A stretch of protein surface that mixes greasy side chains with carboxylates and exposed backbone poses an awkward problem: a binder has to cover the nonpolar parts without stripping water from polar groups that it cannot pair. The site on this target, a eukaryotic HIT domain-containing protein, was such a stretch, a loop running into a strand with an acidic end. Every structure and binding effect described here was computed, and none was measured.

Target sequence: MSEEPKELTLFEKIANHTIPSDMVYEDDLCCAFKDINPCAPVHIIVVPKVCDGLTQLRYMREDQEQLVGHLMRVVGIVAMQQHLEPGYRVVINDGPDAQQTVLHLHIHVIGGKKCGWPPV

Starting minibinder, 93 residues: GVLLFRRRRFTMEVKFAEYEGESYVLIKASARRRRDLERLARRLERLAERAAREYGASYSINMWPVRDKYALHVQVKRGHEAITAEDAAEVAR

Co-folded model of the target and the binder:
């Protein structure tokens, strides 16, 4: 799928601090930062620092399972940091029907208000 | 430029950056003990508040545990006008 890397993704540039962000979590594998166009009082994006072919959930390799598990653990950490004990929604958009525009796996953490139901 | 401050109780790194015509001061610090980093954060917050008040800067401060340490990030937009290398060195003292 993806050719080789010649240009970093938007999220890789945020993760390496080339592009400033309001970052709320960072470790060796991933970071989390506030969405600049939030859809709720809390809207955080969690991403792996290096895309490594993981543009979408559909392309996750078996050797990336521990990474993605770690991302989900960080989602939980960040949600509690943001005081989302009443609950929150976790969204991963895959492909154009989901309106994915950045081809680098990212996980939305959305809360601070009652979320709508059904989801869409 | 990056400035690095290594202290017994914490490490602190200061980067002066520019993006889309805006200046930023990016401060990353870590410490094994939360309270050592909290003390540094209070000093950095006072500096950032001065920058906001006197130069119209805006800032964010976030702290979290990671592994066996705590991490602190401070970002100051318009920081080049408001925060100097001397300010950083004084806070790190």
């Amino acid at each position: 799928m993806s050719e080789e890397p010649k240009e970093l993704t938007l999220f890789e540039k945020i993760a390496n601090h080339t592009i400033p962000s309001d970052m709320v979590y960072e470790d060796d594998l991933c970071c989390a930062f506030k969405d600049i166009n939030p859809c709720a009082p809390v809207h955080i994006i969690v991403v792996p620092k290096v895309c490594d072919g993981l543009t979408q959930l559909r392309y996750m390799r078996e050797d990336q399972e521990q990474l993605v598990g770690h991302l989900m653990r960080v989602v939980g950490i960040v949600a509690m940091q943001q005081h989302l004990e009443p609950g929150y929604r976790v969204v991963i958009n895959d492909g154009p029907d989901a309106q994915q525009t950045v081809l680098h796996l990212h996980i939305h953490v959305i809360g601070g208000k009652k979320c709508g139901w059904p989801p869409v | 430029g990056v400035l690095l401050f290594r202290r017994r109780r914490f490490t602190m790194e200061v980067k002066f950056a520019e993006y889309e015509g805006e200046s930023y001061v990016l401060i990353k610090a870590s410490a094994r003990r939360r309270r050592d980093l909290e003390r540094l954060a209070r000093r950095l917050e006072r500096l950032a508040e001065r920058a906001a008040r006197e130069y119209g800067a805006s800032y964010s401060i976030n702290m979290w545990p990671v592994r066996d340490k705590y991490a602190l990030h401070v970002q100051v937009k318009r920081g080049h006008e408001a925060i100097t290398a001397e300010d950083a060195a004084e806070v790190a003292r």

Each variant was made from, and compared with, the best design at that point, called the parent. All replacements were in the binder.

The first replacement, Trp64 to Tyr, was predicted to destabilize the complex. From the binder's fourth strand, the tryptophan had lain against target Val24, Tyr25 and Glu26 and hydrogen-bonded to the Glu26 backbone. With tyrosine, the binder could not be placed reliably. Probably the smaller ring could not reproduce the indole's combination of broad surface and well-placed donor.

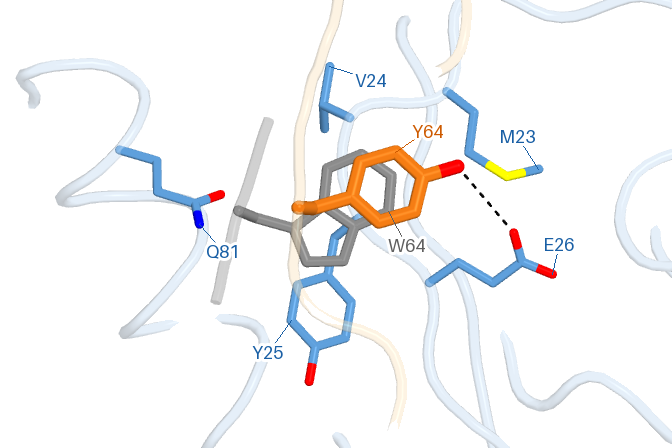
Trp64 to Tyr, with the old side chain gray, the new one orange, and target Met23, Val24, Tyr25, Glu26 and Gln81 blue. Here and below, any dashes link polar atoms that lie close in one sampled model; only those that persist from model to model count as bonds in the text.

Changing Lys15 to Ala together with Ala17 to Val, both in the second strand, had an essentially neutral predicted effect, and the parent was kept. Position 15 gave up a glancing contact with target His17, while the new valine just reached target Pro20, which binder Leu26 now also met. The changes may each have mattered little, or may have cancelled.

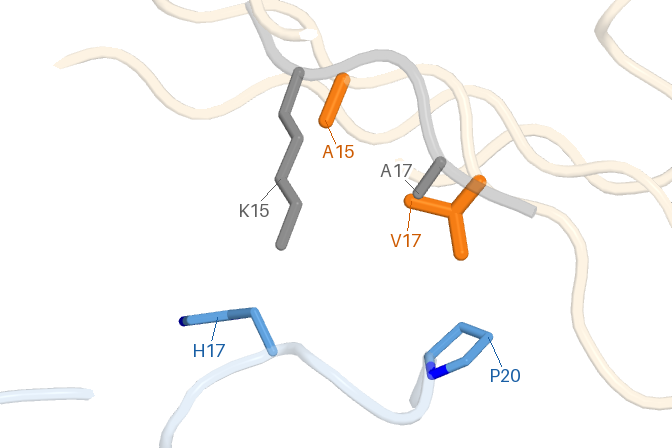
Lys15 to Ala and Ala17 to Val beside target His17 and Pro20.

For Ser60 to Asp combined with Val66 to Gly, the predicted effect was strongly negative. The serine, in the fourth strand, had hydrogen-bonded to target Asp22, and the valine, in a loop, had rested against target Asp27. No dependable model of the complex emerged. Repulsion between carboxylates and a barer, floppier loop were both plausible causes, but this variant could not separate them.

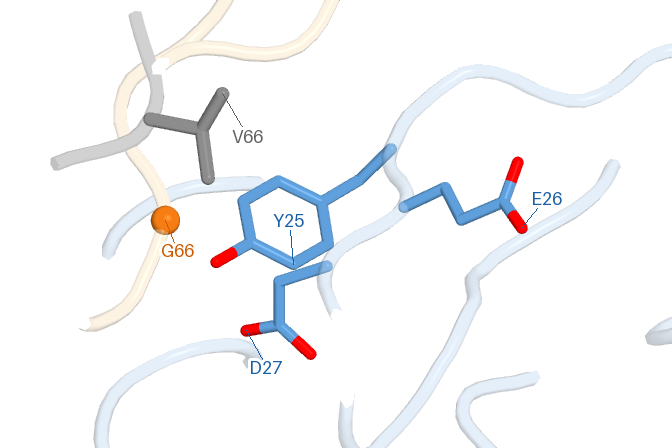
Val66 to Gly near target Tyr25, Glu26 and Asp27.

Lys15 to Leu with Met63 to Arg was predicted to stabilize the complex, and this variant became the parent. Before and after, position 15 only grazed target His17, and position 63, in the fourth strand, only grazed target Gln81. The differences lay nearby: binder Tyr24 gained a hydrogen bond to the His17 backbone and binder Leu26 settled against His17, while Ser60 lost its bond to target Asp22. A better fit around the histidine may explain the gain, though neither replacement could be credited alone.

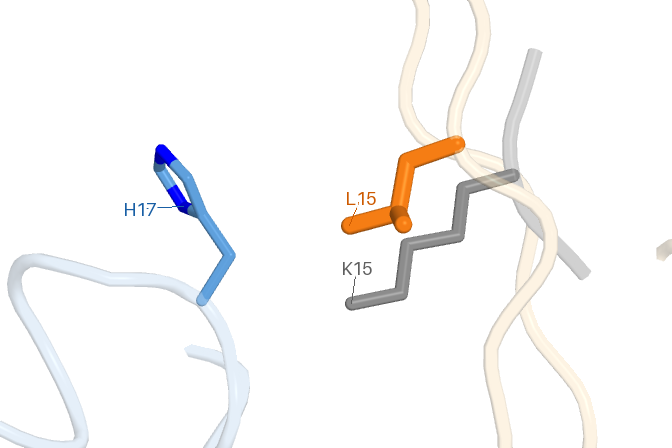
Lys15 to Leu next to target His17.

In the third strand, Leu26 to Phe had a large negative predicted effect. The leucine had contacted target His17, whereas the ring met target Pro20. Binder Tyr24 and Lys28 lost their hydrogen bonds to His17, and binder His73 lost its bond to target Glu26, although Ser60 regained its bond to target Asp22. The extra bulk seemed to displace its polar neighbours.

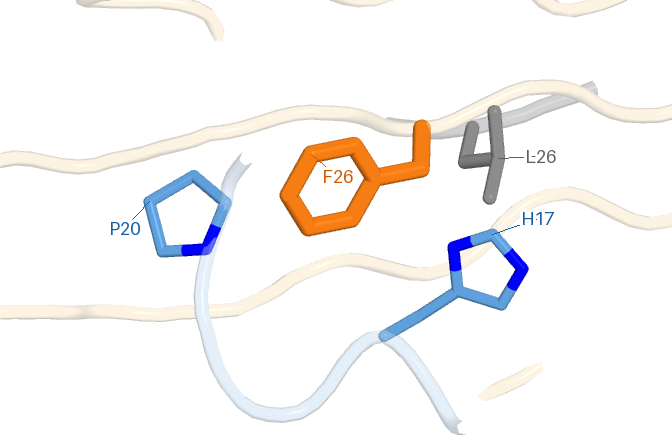
Leu26 to Phe with target His17 and Pro20.

Replacing Tyr19 with Leu, in the second strand, was predicted to destabilize the complex. Tyrosine had covered both Ile19 and Pro20 in the target loop, but leucine reached only the proline. The bond between binder Ser60 and target Asp22 returned, apparently without making up for the missing ring.

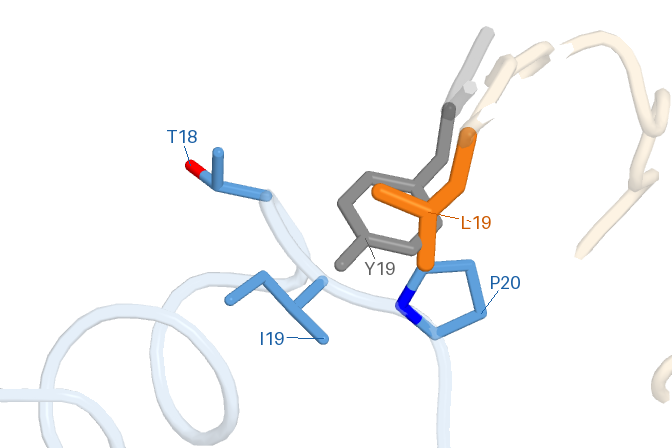
Tyr19 to Leu beside target Thr18, Ile19 and Pro20.

His73 to Leu, in the fifth strand, was predicted to destabilize the complex severely. The histidine had lain against target Met23 and Glu26 and hydrogen-bonded to the latter. Leucine offered no polar group to the glutamate, a likely cost, although the variant's position was too uncertain to interpret.

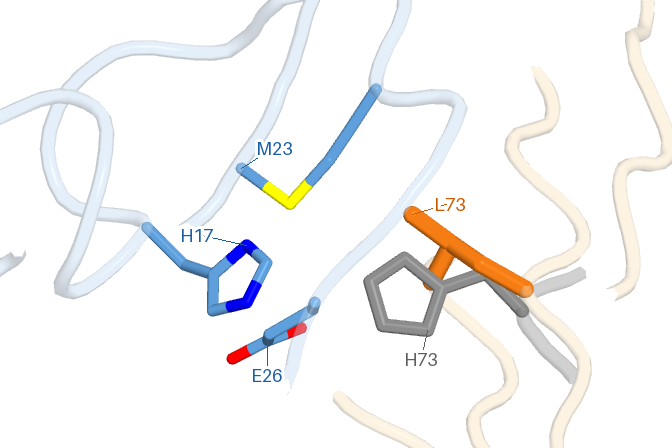
His73 to Leu among target His17, Met23 and Glu26.

The predicted effect of Val66 to Leu was positive, and the replacement was carried forward. Valine had touched target Asp27, and the longer leucine kept that contact while extending to target Tyr25. Added nonpolar contact with an aromatic residue was the simplest explanation.

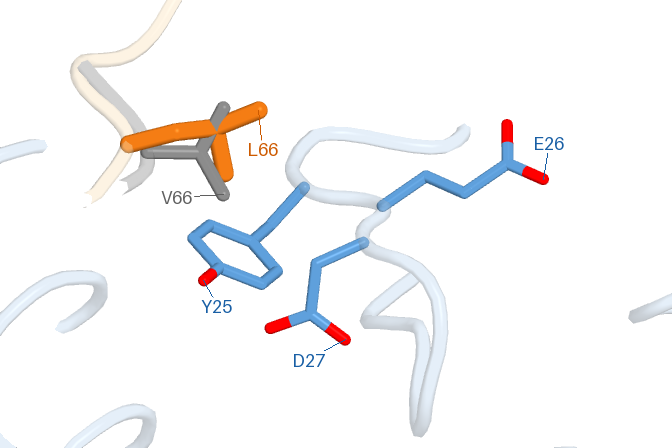
Val66 to Leu near target Tyr25, Glu26 and Asp27.

With Tyr19 to Val, the predicted effect was strongly negative. Like leucine at this position, valine kept target Pro20 and lost target Ile19. A short, branched side chain presumably covered too little of the loop.

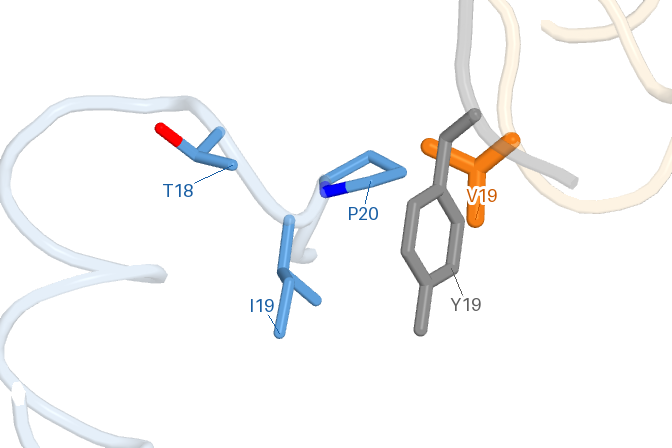
Tyr19 to Val facing target Thr18, Ile19 and Pro20.

Ala17 to Ile was predicted to stabilize the complex and gave the next parent. Alanine had made no consistent contact, while isoleucine brushed target His17 and Thr18. Binder Leu15 now sat properly against His17, although binder Tyr24 lost its bond to that residue's backbone. The benefit may have come from a fuller nonpolar patch around the histidine, since the isoleucine's own contacts were light.

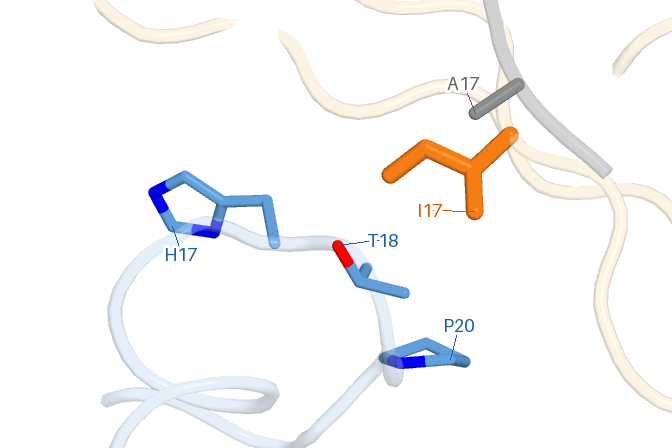
Ala17 to Ile with target His17, Thr18 and Pro20.

His73 to Leu was then made in this parent, and its predicted effect was again strongly negative. This time the model could be read: leucine retained target Met23 but lost Glu26. Binder Lys28 let go of target His17, and binder Asn62 lost its hydrogen bond to target Asp22. Binder Ile17 gained contact with His17, but binder Arg67 came near the like charge of target Arg73. The binder's histidine thus appeared to help align the wider interface.

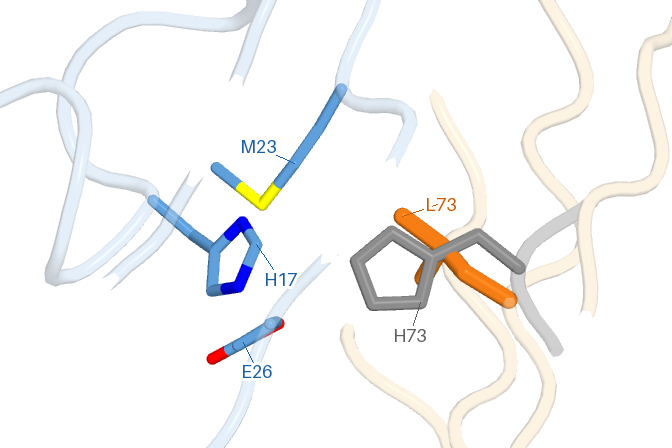
His73 to Leu shown against target His17, Met23 and Glu26.

Asn62 to Asp, in the fourth strand, was predicted to destabilize the complex greatly. The asparagine had hydrogen-bonded to target Asp22 and the Met23 backbone while touching Val24. The variant had no well-defined binding mode. Aspartate has nearly the same shape, so the likely trouble was exchanging an amide donor for a negative charge beside Asp22.

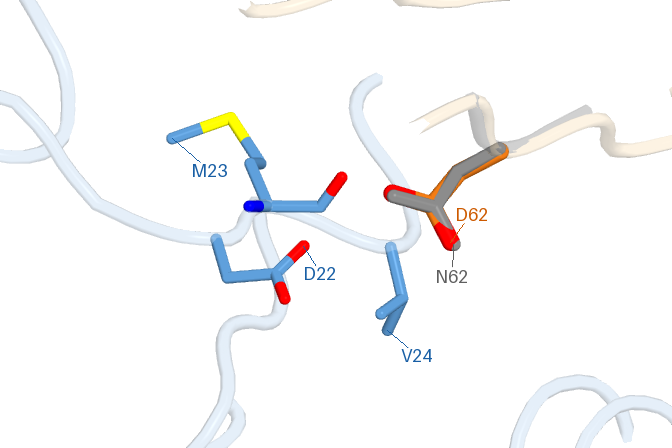
Asn62 to Asp, overlaid on the parent's pose, with target Asp22, Met23 and Val24.

A large negative effect was predicted for Trp64 to Lys. Where tryptophan had spanned target Val24 through Glu26, lysine left the binder without a trustworthy placement. Positive charge might seem suited to this acidic strand, but, as with tyrosine, the result suggested that the indole's shape and backbone hydrogen bond were hard to replace.

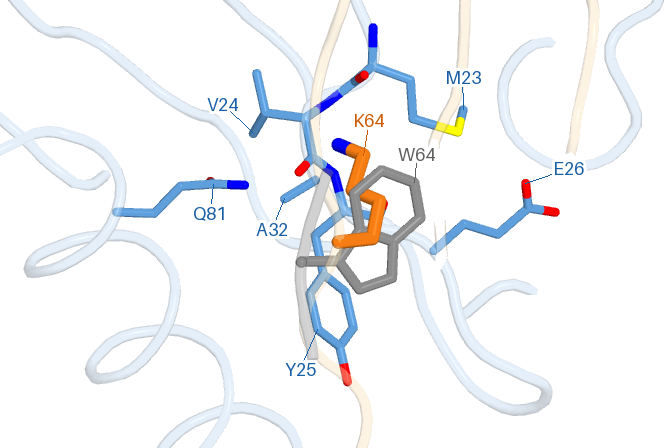
Trp64 to Lys, overlaid on the parent's pose, with target Met23 through Glu26, Ala32 and Gln81.

Lys28 to Met, in the third strand, was predicted to destabilize the complex markedly. The lysine had lain along target His17, hydrogen-bonded to it and formed a salt bridge with target Glu26, linking loop and strand. The variant could not be positioned with any certainty. Methionine preserves much of the length, which pointed to the charged amine as the important part.

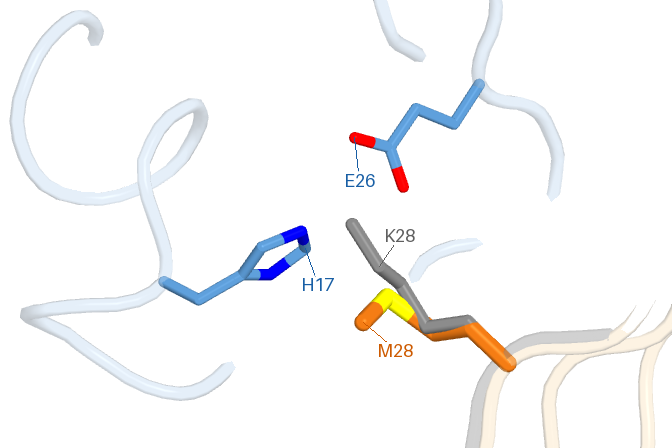
Lys28 to Met, overlaid on the parent's pose, with target His17 and Glu26.

Ser60 to Arg left the predicted stability about unchanged and was not kept. In this parent the serine only skimmed target Asp22, whereas arginine lay against it and formed a salt bridge. The cost of desolvating the charges and ordering a long side chain may have offset the attraction.

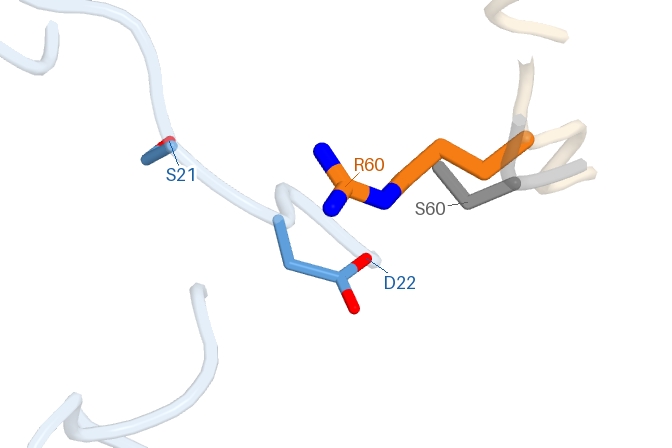
Ser60 to Arg beside target Ser21 and Asp22.

For Tyr19 to Met, the predicted effect was strongly negative. Methionine touched both target Ile19 and Pro20, just as tyrosine had, so the contacts did not explain the loss. Taken with leucine and valine, it suggested that reach was not enough and that a rigid aromatic face, a common partner for proline, mattered.

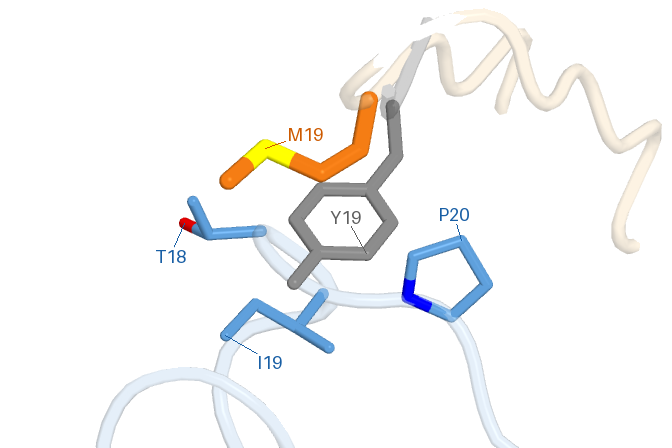
Tyr19 to Met near target Thr18, Ile19 and Pro20.

His73 to Lys was predicted to destabilize the complex substantially. Lysine kept the contact with target Met23 and made a salt bridge to Glu26, in place of histidine's close packing and hydrogen bond there. Since neither leucine nor lysine could stand in, the position probably depended on the imidazole's compact shape and polarity together.

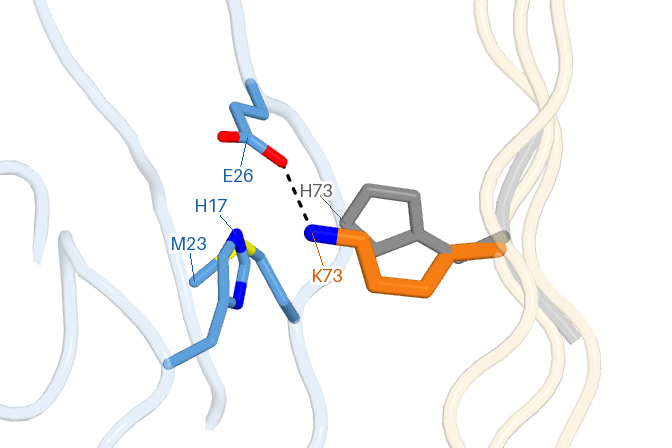
His73 to Lys with target His17, Met23 and Glu26.

The best design carried Lys15 to Leu, Ala17 to Ile, Met63 to Arg and Val66 to Leu. Their combined predicted effect relative to the start was strongly positive, and the interface was modelled with confidence.

Final sequence: GVLLFRRRRFTMEVLFIEYEGESYVLIKASARRRRDLERLARRLERLAERAAREYGASYSINRWPLRDKYALHVQVKRGHEAITAEDAAEVAR

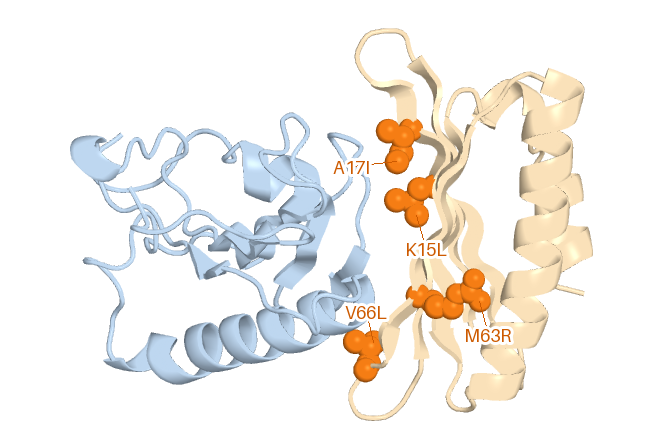
The final complex, with the target pale blue, the binder pale orange and side chains that differ from the start as orange spheres.

The predictions favored a binder that met the target's Asp22 to Glu26 segment with side chains able both to pack and to hydrogen-bond: tryptophan at 64, histidine at 73 and asparagine at 62, with lysine at 28 bridging target Glu26 and His17. Over target Ile19 and Pro20 they favored tyrosine at 19. Binder Tyr24 also met Pro20, and Gln75 bonded to the backbone of target Ser21, but neither was varied. Around these residues, medium-sized aliphatic side chains fared well: Leu15, Ile17 and Leu26 near target His17, and Leu66 against target Tyr25. Arg63, which ended with a backbone hydrogen bond to target Gln81, was never tested apart from Leu15. The changes to avoid were a bulky ring at 26, loss of the rings at 19, 64 or 73, loss of the amine at 28, and probably any carboxylate facing target Asp22. Despite the site's acidity, a new salt bridge was not enough to improve predicted binding.